# Mutations in a helical minibinder against a bacterial histidine kinase

## The target surface

The binder covered one face of a helix in a bacterial histidine kinase, along with neighbouring loops. This surface mixed exposed hydrophobic side chains with lysines and arginines. All structures and binding effects described here were predicted by computation, and none was measured.

Target sequence: MNILLVDDEKKFASMLAKRLKLRGIKVDYFFDANTAIQRVENCKNYDVAVLDVKMPGMGGIELRRKLSSIDPRMKFIFLTGHGSKNDYKTGISEASYYLPKPLKINDLIETLYVVAPQNEENKNNF

Starting binder sequence: MSRREREKYARLAELQREIDALAEILREFIDGGKSMADMNPEDRRHLAEYDRLLDEYLEIDEELR

In the starting model, binder I30, M36 and Y50 gathered around target L22. Along the binder's second helix, D51 formed salt bridges with target R19 and R23, D55 paired with R19, and L54, Y57 and L58 covered target M15, K11 and F12. Each variant was compared with the reference, the best design up to that point. All mutations were in the binder.

## The M15–R19 patch and its neighbours

L54→F was predicted to be neutral. Phenylalanine rested against target M15 and R19, as leucine had, so the extra bulk found no new partner. The starting design remained the reference.

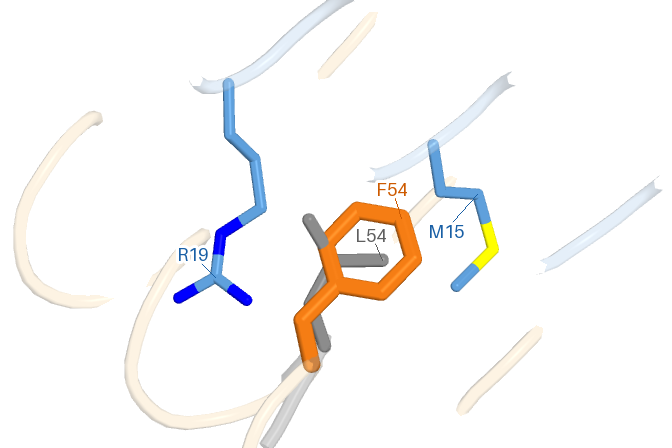
L54→F beside target M15 and R19, with the old side chain in gray, the new one in orange and target residues in blue. In every panel, a dashed line is a polar contact in that particular model; a bond that most other predictions lack is treated as absent in the text.

M39→L + D51→Q + L58→Y came out far behind in the prediction, with no reliable docking. M39 had grazed target L22 and L58 had covered F12. Glutamine lacks the charge that paired D51 with R19 and R23, a plausible but unisolated cause.

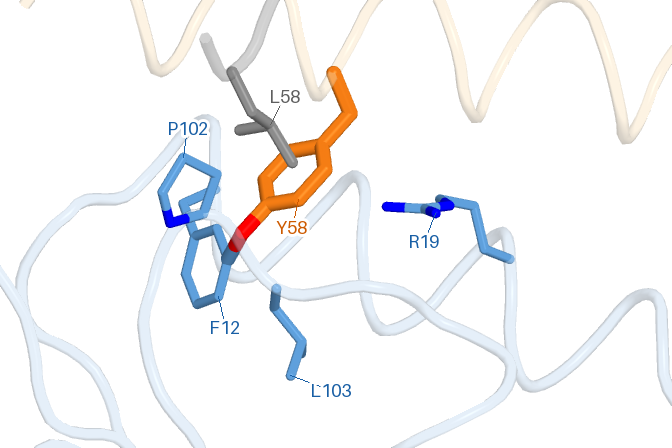
L58→Y near target F12, R19, P102 and L103.

## Around target L22

F29→L was predicted to be damaging, and the binder could no longer be placed with confidence. F29, in the first helix, had only brushed target L22, so direct contact explained little. The ring may have supported the binder's own fold.

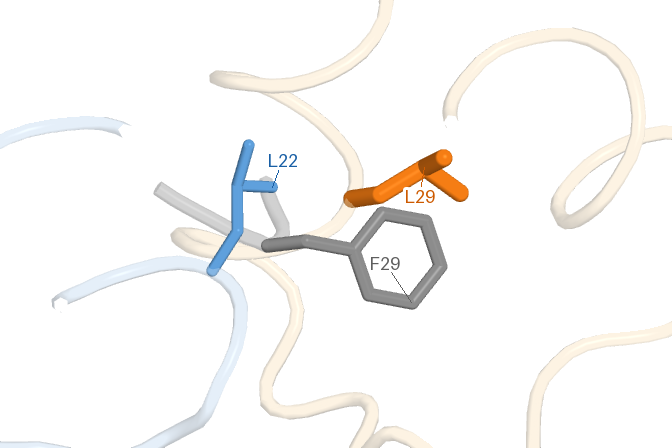
F29→L near target L22, with the variant laid onto the earlier pose.

Y50→L also came out behind in the prediction, leaving the binding position uncertain. Y50 had lain against target L22. Leucine is hydrophobic too, but it may have lacked the reach and broad face of the aromatic ring.

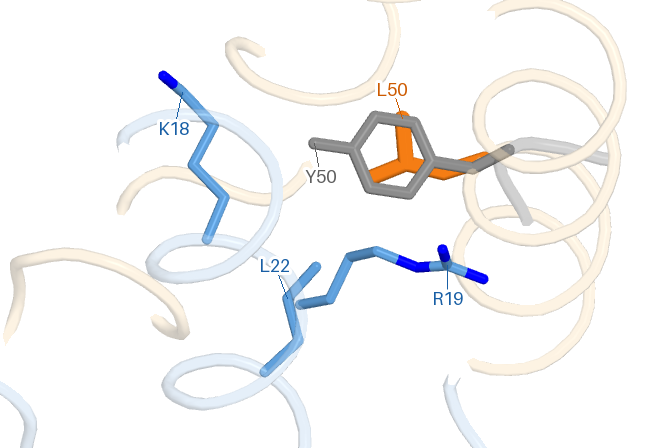
Y50→L beside target K18, R19 and L22.

The prediction put Q16→E + L26→F + F29→I behind the reference, without a dependable pose. Q16 had skimmed target K11 and M15, while L26 and F29 had skimmed L22. Losing the ring at 29 echoed the single mutation there, although the effects could not be separated.

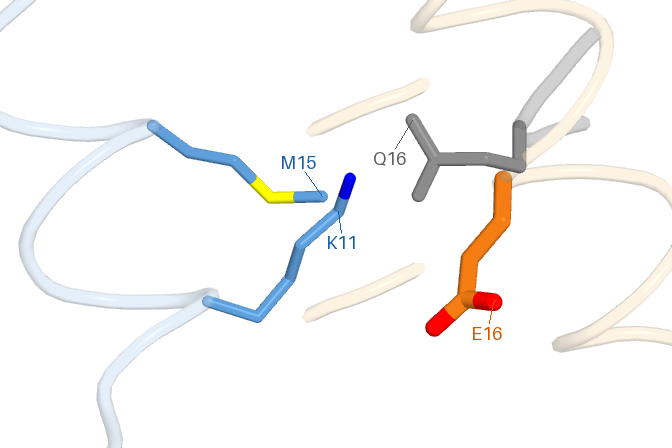
Q16→E near target K11 and M15.

## Along the target helix

I30→V + L47→Q + L54→I was predicted to be damaging and gave no trustworthy complex. The variant shortened I30, which had met target L22, made L47 polar at the edge of L22 and R23, and reshaped the side chain over M15 and R19. Any of these could have contributed.

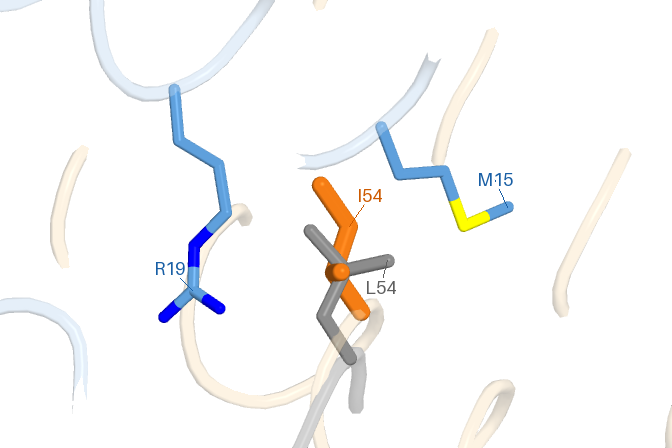
L54→I beside target M15 and R19.

D51→S + L54→G + D55→Y fell far behind in the prediction, and its placement was unresolved. Both acids facing target R19 were removed, along with the side chain covering M15. Glycine may also have weakened the binder's helix.

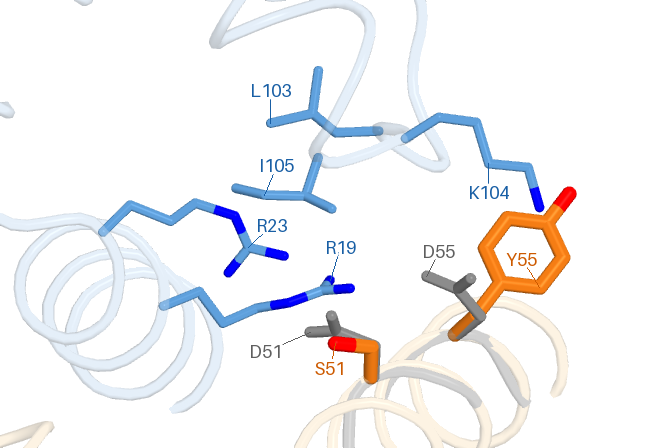
D55→Y and D51→S near target R19, R23 and K104, with the variant laid onto the earlier pose.

D20→N + Y57→W + D61→S was predicted to be tolerated, leaving the reference unchanged. Tryptophan kept the contacts of Y57 with target K11 and M15 but lost its hydrogen bond to K11, suggesting that this bond was dispensable. Positions 20 and 61 made no lasting target contact before or after.

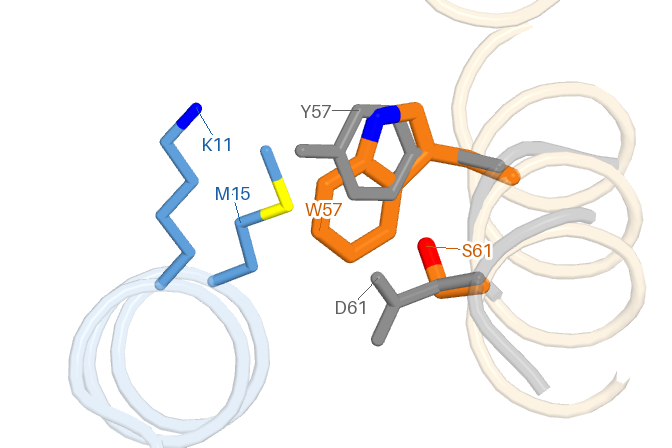
Y57→W and D61→S near target K11 and M15.

L54→I alone came out far ahead in the prediction and became the reference. Isoleucine touched the same target residues, M15 and R19, but the binder's first helix gained contacts: I19 with target M15, L26 with L22, and I30 with K21. Branching close to the backbone may have seated both helices more snugly. In hindsight, I30→V, L47→Q or both probably accounted for the earlier setback with this mutation.

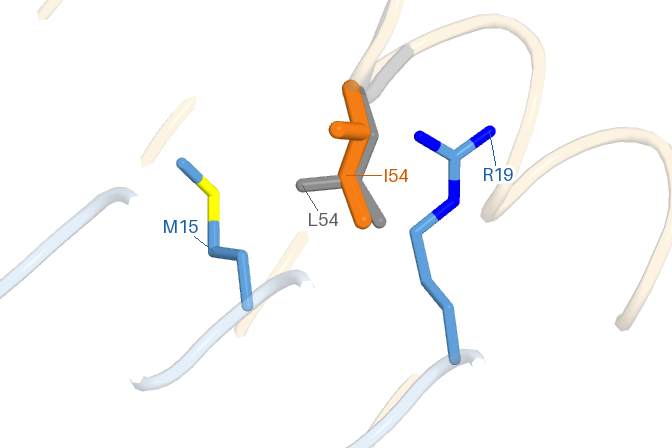
L54→I between target M15 and R19.

D55→E was predicted to be strongly damaging relative to this new reference. The salt bridge with target R19 survived, yet binder L26, I30 and E62 lost their contacts with target L22, K21 and P102, respectively. The longer acid may have held its partner at the cost of shifting the binder.

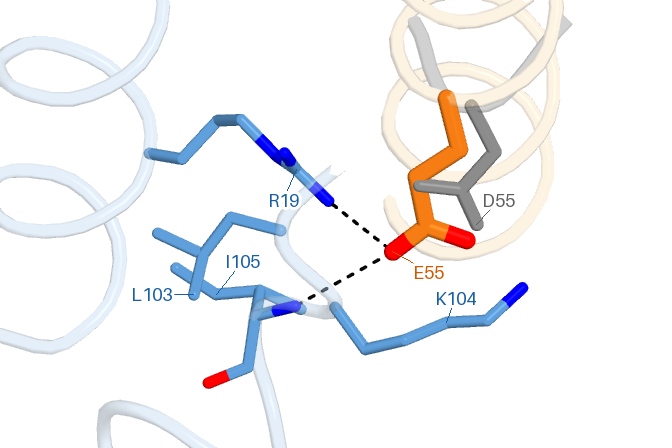
D55→E beside target R19, L103, K104 and I105.

## The edges of the interface

Q16→I + L47→V + E59→R was predicted to be advantageous, and all three mutations joined I54 in the reference. I16 lay against target K11, which glutamine had only grazed, V47 retained the contact with L22, and R59 gave up a marginal touch on P102. Elsewhere, binder D20 gained a salt bridge with K11 and Y50 reached K18, while I30 left K21. Closer engagement of K11 may have helped, but no mutation could be credited individually.

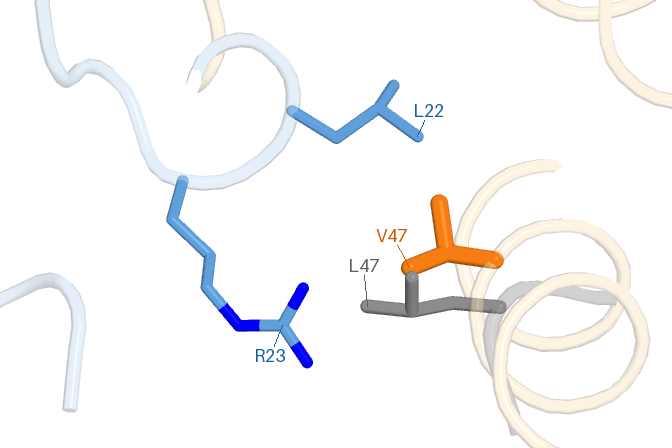
L47→V beside target L22 and R23.

M36→P made no appreciable difference in the prediction and was not carried forward. Proline preserved the loop's contact with target L22 and added G24. A compact nonpolar ring apparently served as well as flexible methionine.

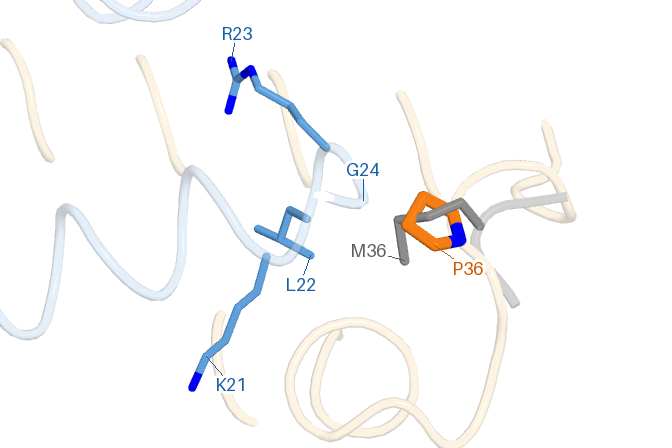
M36→P beside target K21, L22, R23 and G24.

F29→L + M36→V + D51→Y was predicted to be severely damaging, with no convincing placement. It shortened a loop residue that had touched target L22, removed the charge facing R19 and R23, and repeated F29→L, which had already been unfavorable alone. Several liabilities may have combined.

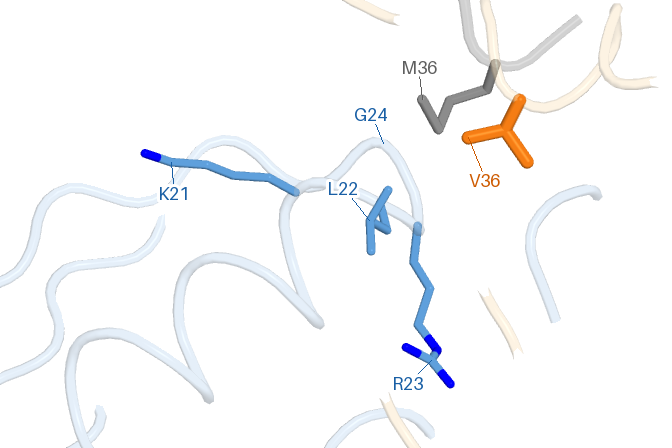
M36→V near target K21, L22, R23 and G24, with the variant laid onto the earlier pose.

## The span from target K11 to R23

A23→G + Y57→R + L58→Y came out far behind in the prediction. Position 23 lost its light touch on target K18, while Y58 kept F12 and added P102. R57 still met M15 but brought a positive charge against K11. Binder I16 and D20 lost K11, and I19 lost M15. Charge repulsion and a glycine-loosened first helix were both possible explanations.

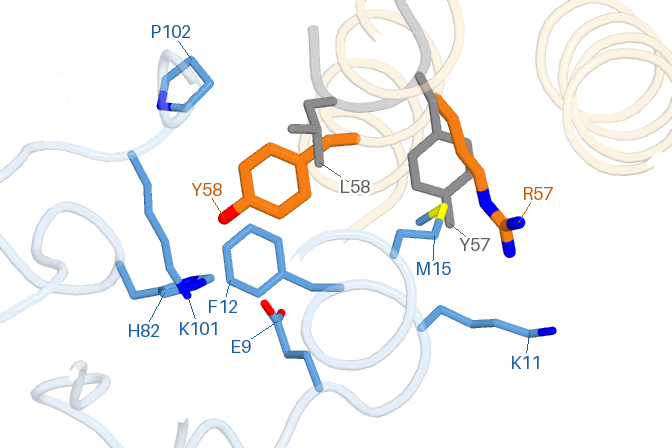
L58→Y and Y57→R near target K11, F12, M15 and P102.

D51→S + L58→V + E62→R was predicted to be highly damaging, and the binder adopted a different pose. S51 met target K18 instead of R19 and R23, V58 moved from F12 to K21, and R62 lost the contact with P102. Removing acids and adding an arginine opposite this basic surface may have disfavored the original alignment.

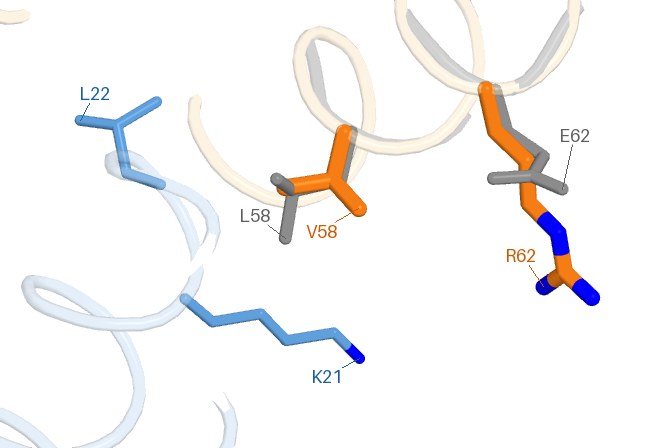
L58→V and E62→R with target K21 and L22, the old binder laid onto the new pose.

H46→N + V47→A + I54→F trailed the reference by a wide margin in the prediction. Position 46 stayed clear of the target, and A47 no longer reached L22. F54 added target F12 and L16 to M15 and R19, but D55 lost its salt bridge with R19, and Y50 traded K18 for a hydrogen bond to the M15 backbone. Since phenylalanine had earlier only matched leucine, giving up isoleucine probably contributed, despite the wider contact.

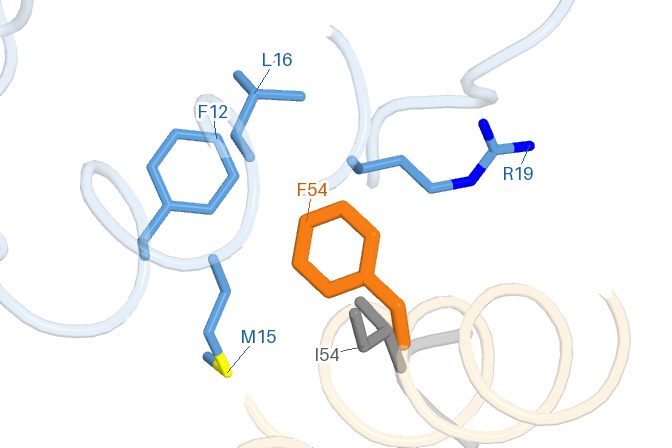
I54→F among target F12, M15, L16 and R19.

M39→N + D51→P + I54→V came out far behind in the prediction and lacked a credible pose. M39 had been at the fringe of target L22, and valine offered less surface to M15 and R19. Proline removed the acid facing R19 and R23 and may have distorted the second helix. The individual effects remained unknown.

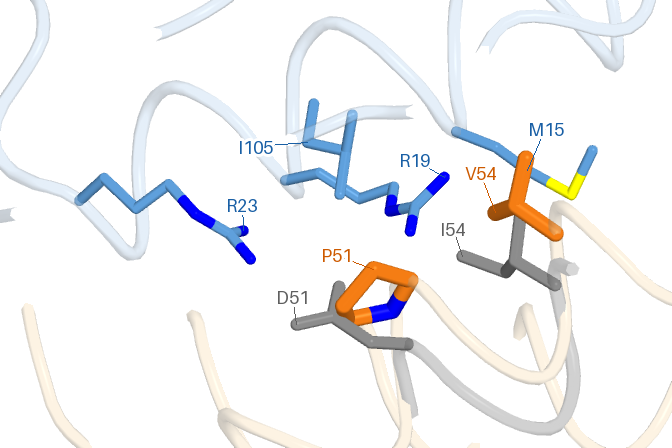
I54→V and D51→P near target M15, R19 and R23, with the variant laid onto the earlier pose.

## The complete interface

The best design carried Q16→I + L47→V + L54→I + E59→R. It came out far ahead of the starting binder in the prediction, with a confidently modelled interface.

Final binder sequence: MSRREREKYARLAELIREIDALAEILREFIDGGKSMADMNPEDRRHVAEYDRLIDEYLRIDEELR

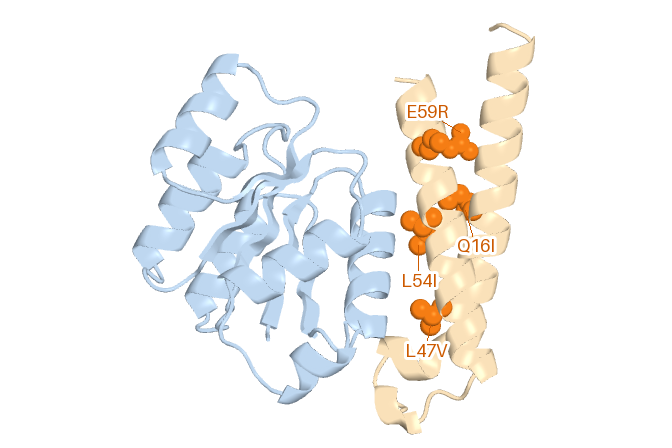
The final complex, with the target in pale blue, the binder in pale orange and side chains that differ from the start as orange spheres.

Against this target, the predictions favored hydrophobic cover of M15 and L22, with acids facing the basic residues nearby. Isoleucine at binder position 54, over target M15 and R19, gave the clearest gain, outperforming leucine where a larger ring did not. Around target L22, the favored design used binder L26, I30, V47 and Y50, with methionine or proline at 36 and F29 at the margin. Toward the other end, I16 and D20 engaged target K11, I19 and an aromatic residue at 57 covered M15, and L58 covered F12.

Short acids suited target R19 and R23. Every variant that replaced binder D51 came out far behind, although always alongside other mutations, and position 55 strongly preferred aspartate to glutamate. The predictions argued against lengthening that acid or exchanging the rings at 29 and 50 for leucine. Less certainly, they also disfavored positive charge beside target K11 and glycine or proline within the binder's helices.